Editing a nanobody against an IS110-like transposase

A tryptophan on a loop is the most distinctive residue of this binding site, which also takes in a strand and the end of a helix. The target is a transposase IS110-like N-terminal domain-containing protein from Eubacteriales, and the binder is a 117-residue nanobody. Every structure and binding outcome here is computed, and none is measured.

Target sequence: MQKRESYLYVGMDLHKKTHTAVLVNCWNEKLETLVIENKPAEFEKLVKRVNRKAPSIGLTPVYGLENAYGHGRSLAVYLLEKGCVVKDVNPVLAYNRRRSAPTMKKNYEYDAYCVAMVLINQLHTLPDAKPADNYWTLS

Starting nanobody: QVQLQESGGGLVEAGGSLRLSCLGSGLTSIFNYVGWFRQAPGKEREFVASIHWRFGVTNYADSVKGRFTISRDNAKNTVYLQMSSLKPEDTAVYYCAGFGADIDDVWGQGTQVTVSS

Folding the sequences together gives this model.
Amino acid sequence: MQKRESYLYVGMDLHKKTHTAVLVNCWNEKLETLVIENKPAEFEKLVKRVNRKAPSIGLTPVYGLENAYGHGRSLAVYLLEKGCVVKDVNPVLAYNRRRSAPTMKKNYEYDAYCVAMVLINQLHTLPDAKPADNYWTLS
Amino acid sequence: QVQLQESGGGLVEAGGSLRLSCLGSGLTSIFNYVGWFRQAPGKEREFVASIHWRFGVTNYADSVKGRFTISRDNAKNTVYLQMSSLKPEDTAVYYCAGFGADIDDVWGQGTQVTVSS
């Protein structure tokens, strides 16, 4: 629907206790980094910050989650409930991006950035995240 | 120290045109995006248009698409907002803003645009 230049790409590195988000445009420019705890109050903080940032520069957010069915499942469900566009990023794709980096730097921010790179490059082919089909029957 | 200064506001009749200028001073290369925003009396500030400083790609609010054009002149360190087919609801203070990584947003002081019917 929209051109790739009109998206704010939110790459997520998801862990048991914390999640790291890196906000990137289609030219790989890092615009912001956020760290949140893996709990619902912190998910709201992430969404509010992204929803403030994206329209300030005229962009539409799209989220890429590497671990939407594991430690990131509750975040993925939360984002979908809020009407966010969420893509499932295959861990192999993110791993290959990390290996090809010139710096070989290993930390959560870099991991999130690599997820964003996959999201930018493969937006049209990545599947939508579906973390809990039975979750949609619970209301 | 980076600063932005708007100019070109004024009174114009409905259907008319006006061009706003946003002059940057200092190290403006720190911006990824420069944008125009507006705030009408009693309303919240809203996005109007943005341009990517380096690549020149533009984005517009739906309410101004087809009527407003954002552009840049790198030689003059200036961003423009060409407004046409102006309507009374376009009346607002217009702000220029710059956005970059790991810096606070930079805002101009604003310029008044008034569209009379």
């Amino acid at each position: 629907m929209q051109k790739r230049e009109s998206y704010l790409y939110v790459g997520m590195d998801l862990h048991k206790k914390t999640h790291t988000a890196v906000l990137v445009n289609c030219w790989n420019e890092k615009l912001e980094t956020l760290v949140i705890e893996n709990k619902p109050a912190e998910f709201e903080k992430l969404v509010k910050r992204v929803n403030r940032k994206a329209p300030s520069i005229g962009l539409t957010p799209v989220y890429g989650l590497e671990n939407a069915y594991g430690h990131g499942r509750s975040l993925a469900v939360y984002l979908l409930e809020k009407g966010c566009v969420v893509k499932d990023v295959n861990p192999v794709l993110a791993y290959n991006r990390r290996r090809s980096a010139p710096t070989m730097k290993k930390n959560y921010e870099y991991d999130a950035y690599c997820v964003a790179m996959v999201l930018i490059n493969q937006l049209h082919t990545l599947p939508d995240a579906k973390p809990a089909d039975n979750y949609w029957t619970l209301s | 120290q980076v600063q932005l200064q708007e100019s070109g506001g004024g009174l114009v009749e409905a259907g008319g045109s006006l061009r706003l200028s946003c002059l940057g001073s200092g190290l403006t290369s720190i911006f990824n995006y420069v944008g125009w925003f507006r705030q009408a009396p009693g309303k919240e500030r809203e996005f109007v248009a943005s341009i990517h400083w380096r690549f020149g790609v533009t984005n517009y609010a739906d309410s101004v698409k087809g009527r407003f054009t954002i552009s840049r002149d790198n030689a003059k360190n200036t961003v423009y907002l060409q407004m046409s087919s102006l309507k009374p609801e376009d009346t607002a203070v217009y702000y220029c803003a710059g956005f970059g990584a790991d810096i606070d947003d930079v805002w101009g002081q604003g310029t008044q645009v008034t569209v009379s019917s």

Numbering runs sequentially along each chain, not by an antibody scheme. Edits are always to the nanobody, and each design builds on the incumbent, the best design so far.

Could you say whether Arg54 to Lys with Ala101 to Ser favours binding? Arg54 in CDR2 has no settled partner, while Ala101 in CDR3 only grazes the target's Lys30 and Leu31.

Result: Yes, the prediction is favourable, and both edits are kept. Lys54 also lacks a partner, but Ser101 hydrogen-bonds to the Lys30 backbone. That bond may help, though neither edit is tested alone.

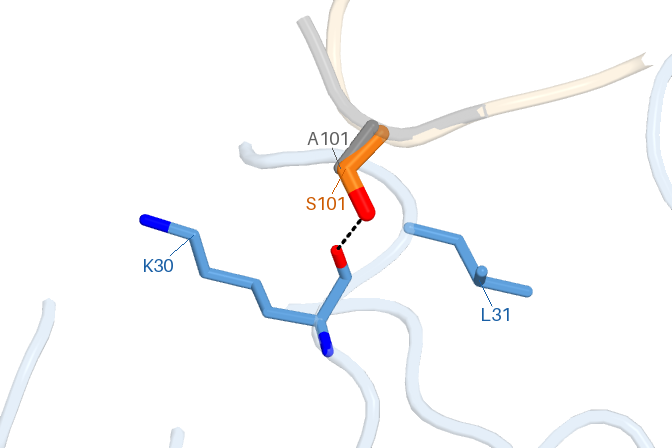
Ala101 to Ser, with the old side chain gray, the new one orange, and target Lys30 and Leu31 blue. In every panel, a dashed line is a polar contact in that particular model; the discussion ignores those that don't recur across predictions.

Is Phe55 to Gly with Phe99 to Leu favourable or unfavourable? Phe55 in CDR2 rests against the target's Trp27, and Phe99 in CDR3 against its helix residues Ser56 and Ile57.

Result: Strongly unfavourable in the prediction, so the incumbent stays. No reliable binding arrangement emerges. Two aromatic rings go at once, and the blame cannot be divided here.

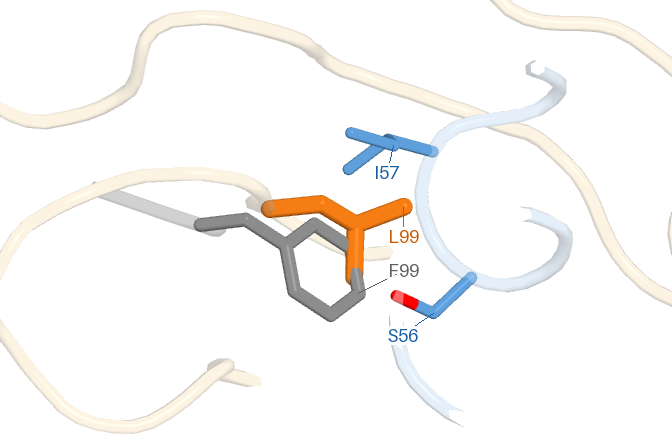
Phe99 to Leu beside target Ser56 and Ile57.

Does Tyr33 to Ile with Asn59 to Ile improve binding? Tyr33 in CDR1 hydrogen-bonds to target Asn25 and touches Ile57. Asn59 in CDR2 hydrogen-bonds to target Ser6 and touches Gly58.

Result: No, predicted binding is far worse, and the pair is dropped. The nanobody's placement becomes uncertain. Isoleucine side chains can make neither hydrogen bond, which may contribute.

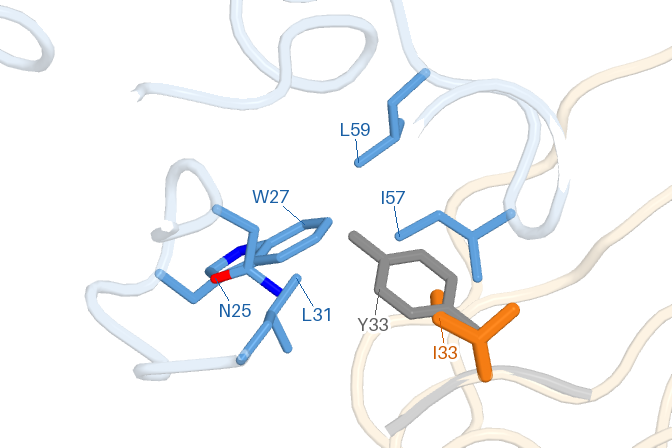
Tyr33 to Ile, overlaid on the earlier pose, near target Asn25, Leu31 and Ile57.

Would Ser101 to Asp disrupt binding? The serine hydrogen-bonds to the backbone of target Lys30.

Result: Yes, modelled binding is badly disrupted, and serine stays. There is no dependable complex to inspect. Aspartate may fit poorly because it replaces a small hydrogen-bond donor with a charge that is costly to bury.

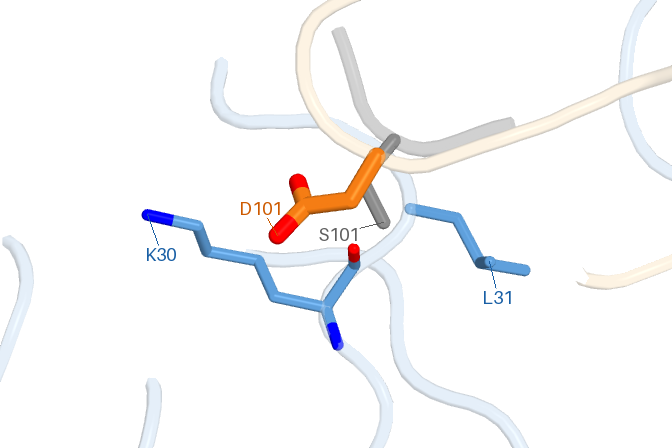
Ser101 to Asp beside target Lys30 and Leu31.

What is the effect of Phe55 to Ile on affinity? The phenyl ring lies against target Trp27.

Result: Predicted affinity falls sharply, and the edit is discarded. No convincing bound position is found, which suggests that hydrophobicity alone is not enough. A branched side chain may match the flat indole poorly.

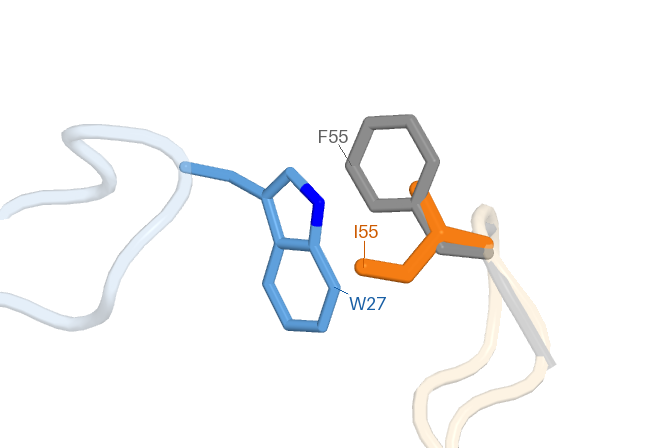
Phe55 to Ile, overlaid on the earlier pose, beside target Trp27.

Can the Asn32 to Gly design out-bind the incumbent? Asn32 in CDR1 sits against target Glu29 and Leu31.

Result: No, it is predicted to fall far short, so the incumbent stands. How it would sit on the target is unclear. Glycine probably gives up useful packing and may also loosen the loop.

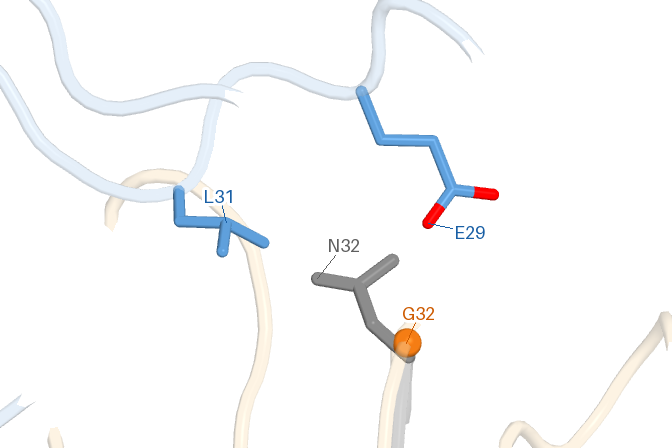
Asn32 to Gly beside target Glu29 and Leu31.

Could you say whether Tyr33 to Phe is a favourable change? The tyrosine hydrogen-bonds to target Asn25 and leans on Ile57.

Result: No, the prediction is very unfavourable, and tyrosine stays. The design has no trustworthy placement. Only the hydroxyl is removed, which points to its bond with Asn25 as important.

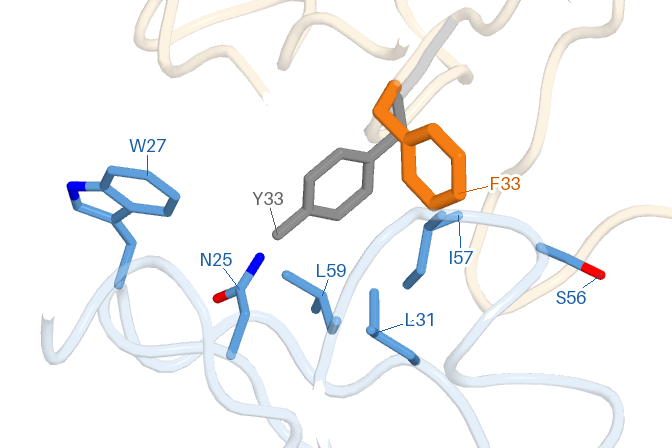
Tyr33 to Phe, overlaid on the earlier pose, near target Asn25, Leu31 and Ile57.

Is Tyr33 to Lys favourable or unfavourable? The same contacts with target Asn25 and Ile57 are at stake.

Result: Unfavourable by a wide computed margin, and the edit is dropped. Again no clear complex forms. Lysine can donate hydrogen bonds, but its flexible, charged chain is probably a poor substitute for a rigid ring beside Ile57.

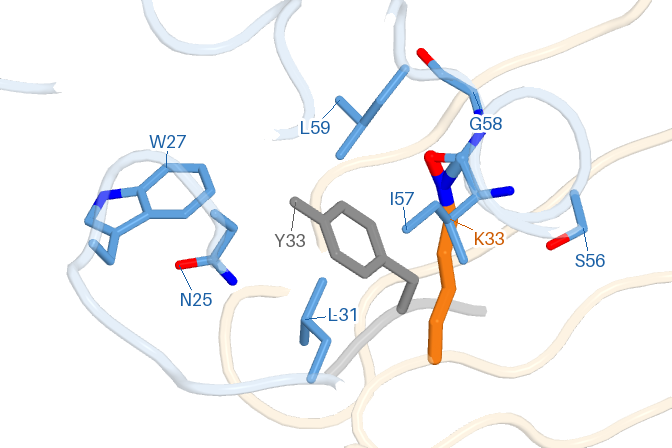
Tyr33 to Lys near target Asn25, Trp27, Leu31 and Ile57.

Does Phe55 to Arg improve binding? The phenylalanine's partner is target Trp27.

Result: Yes, predicted binding improves, and Arg55 joins the incumbent. It too lies against Trp27. Its flat, positive guanidinium group may stack on the indole and add a cation-pi attraction, which isoleucine cannot offer.

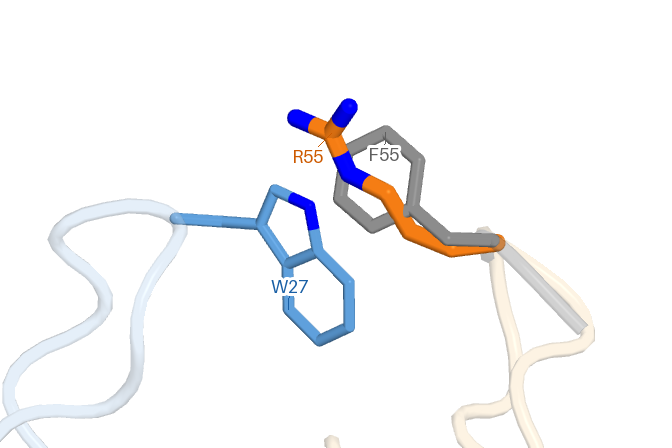
Phe55 to Arg beside target Trp27.

Would Phe99 to Leu on its own disrupt binding? The ring covers target Ser56 and Ile57.

Result: Yes, severe disruption is predicted, and Phe99 stays. Leucine reaches Ile57 but not Ser56. Elsewhere, the nanobody's Ser101 loses its bond to target Lys30, although its Asn32 gains packing against Glu29. The broader ring may both cover the helix and hold CDR3 in place.

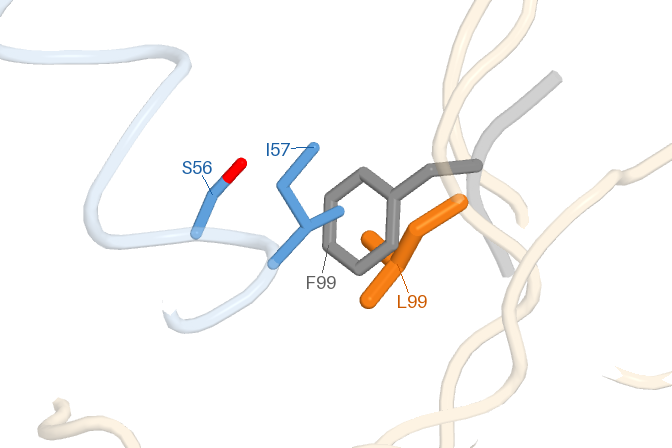
Phe99 to Leu with target Ser56 and Ile57.

How does Tyr33 to Leu with Ser50 to Pro affect affinity? Tyr33 bonds to target Asn25 and touches Leu31 and Ile57. Ser50 in CDR2 nestles against Ile57 and hydrogen-bonds to its backbone.

Result: Expected affinity drops steeply, and neither edit is kept. The binding geometry is unresolved. Both hydroxyls disappear and proline may distort the backbone, so either edit could be responsible.

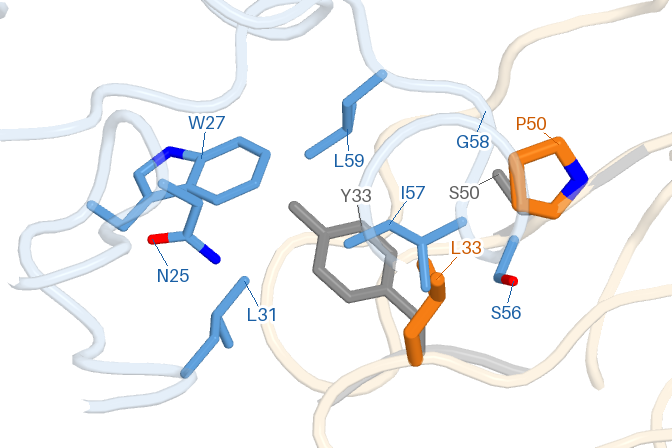
Tyr33 to Leu and Ser50 to Pro, overlaid on the earlier pose, near target Asn25, Leu31 and Ile57.

Can the Asn32 to Ile design out-bind the incumbent? Here Asn32 hydrogen-bonds to target Glu29 and touches Leu31.

Result: Yes, by a large predicted margin, and it becomes the incumbent. Ile32 gives up the hydrogen bond and packs against both residues. The nanobody's Asp102 gains a salt bridge to target Lys30 and contact with Glu32, while framework Phe47 now reaches target Ser56. A nonpolar side chain probably suits Leu31 and the carbon stem of Glu29, helping the wider interface settle.

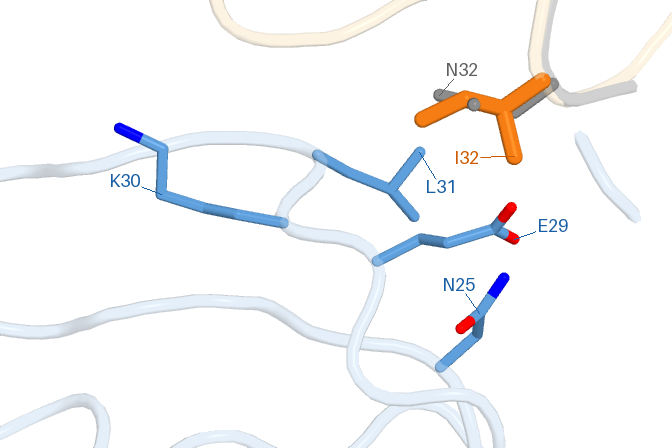
Asn32 to Ile near target Asn25, Glu29, Lys30 and Leu31.

Could you say whether Arg55 to Met favours binding? The arginine rests on target Trp27.

Result: No, it is computed to be unfavourable, and arginine stays. Methionine still touches Trp27, so the contacts alone do not explain the decline. Losing the flat, charged group is a plausible cause.

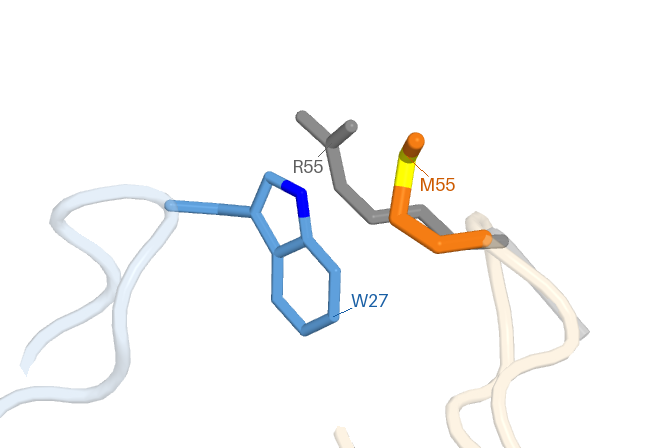
Arg55 to Met beside target Trp27.

With Ile32 and Arg55 in place, is Tyr33 to Phe favourable or unfavourable? Tyr33 bonds to target Asn25 and lies against Leu31 and Ile57.

Result: Highly unfavourable in the model once more, so tyrosine remains. Phe33 keeps both nonpolar contacts but lacks the Asn25 bond, and the nanobody's Val57 loses touch with target Glu5. This strengthens the inference that the hydroxyl matters.

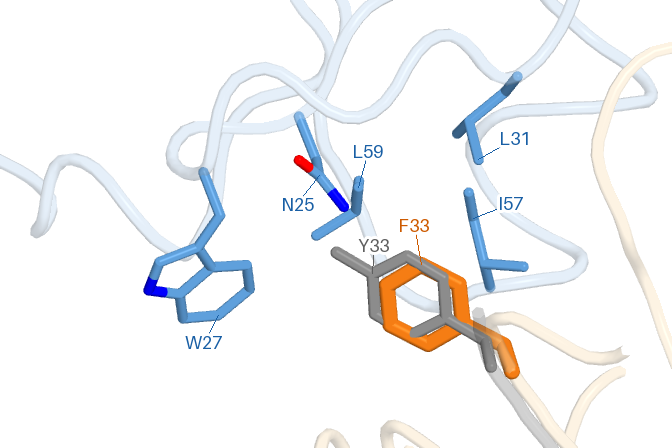
Tyr33 to Phe near target Asn25, Leu31 and Ile57.

Does Ser50 to Gly improve binding? The serine touches target Ile57 and hydrogen-bonds to its backbone.

Result: No, it makes predicted binding worse, and serine is retained. Glycine holds no lasting contact with the target. Backbone groups at a helix end often have spare hydrogen-bonding capacity, which the small hydroxyl probably satisfies.

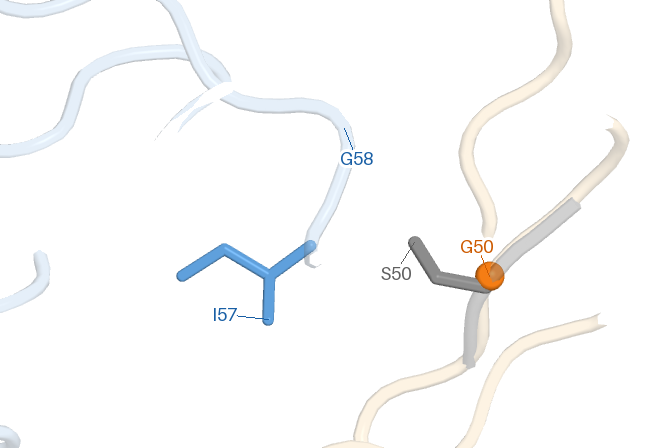
Ser50 to Gly beside target Ile57 and Gly58.

Would Ile32 to Gln with Ser101 to Ala disrupt binding? Ile32 presses against target Glu29 and Leu31, and Ser101 bonds to the target's Lys30 backbone.

Result: Yes, modelled binding suffers greatly, and both edits are rejected. Gln32 now bonds to the Lys30 backbone, and Ala101 touches Leu31. The nanobody's Tyr33 parts from target Leu31, its Asp102 from Glu32, and its Asp105 from a salt bridge with Lys53. The interface seems to shift, though neither edit can be singled out.

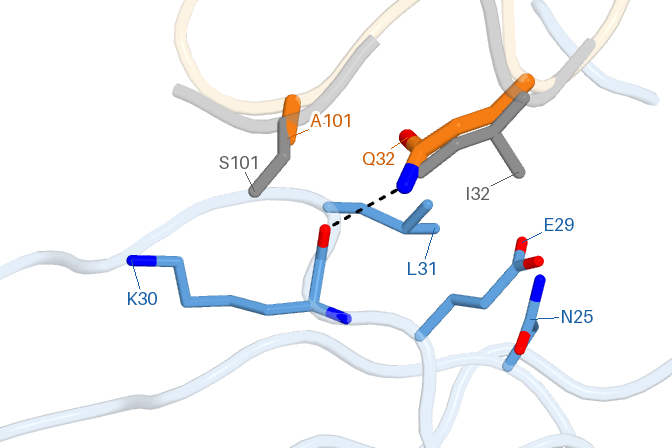
Ile32 to Gln and Ser101 to Ala near target Glu29, Lys30 and Leu31.

What does Ile32 to Glu with Tyr33 to Ile do to affinity? Ile32 contacts target Glu29 and Leu31, while Tyr33 bonds to target Asn25 and touches Leu31 and Ile57.

Result: Predicted affinity decreases greatly, and the incumbent holds. No credible docking emerges. Glutamate may repel Glu29, and isoleucine cannot replace the tyrosine's hydrogen bond, but the two effects are not separated.

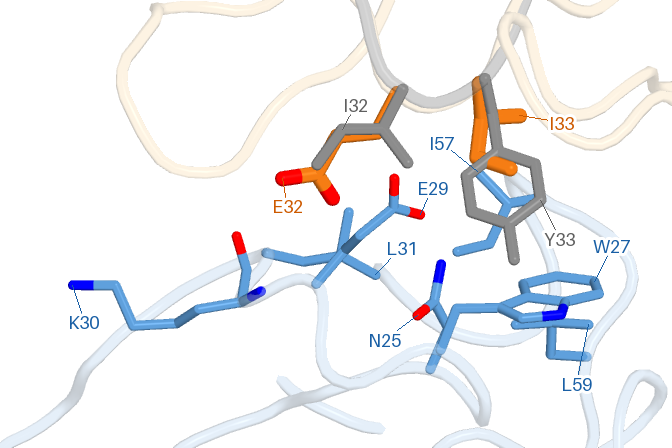
Ile32 to Glu and Tyr33 to Ile, overlaid on the earlier pose, near target Asn25, Glu29, Leu31 and Ile57.

The best design overall carries Asn32 to Ile, Arg54 to Lys, Phe55 to Arg and Ala101 to Ser. It is predicted to bind far better than the starting nanobody, with a confidently modelled interface.

Final nanobody: QVQLQESGGGLVEAGGSLRLSCLGSGLTSIFIYVGWFRQAPGKEREFVASIHWKRGVTNYADSVKGRFTISRDNAKNTVYLQMSSLKPEDTAVYYCAGFGSDIDDVWGQGTQVTVSS

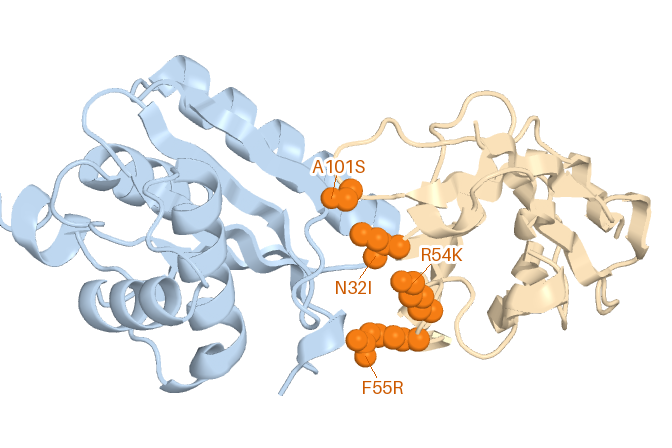
The whole final complex, with the target pale blue, the nanobody pale orange, and side chains that differ from the start as orange spheres.

What does this target want from a binder? In CDR1, the predictions favour nonpolar isoleucine at 32 against target Glu29 and Leu31, and tyrosine at 33, with a ring for Leu31 and Ile57 and a hydroxyl for Asn25. Against target Trp27 they favour a flat group at 55, with arginine the best of those tried. At the helix end they favour serine at 50 for the Ile57 backbone and phenylalanine at 99 across Ser56 and Ile57.

In the final model, CDR3 also places Ser101 at the target's Lys30 backbone, and Asp102 and Asp105 in salt bridges with target Lys30 and Lys53, though neither aspartate is tested by an edit. The predictions argue against glycine at 32 or 50, aliphatic side chains at 55, leucine at 99, aspartate at 101, and every tried replacement of Tyr33, even one that removes only its hydroxyl.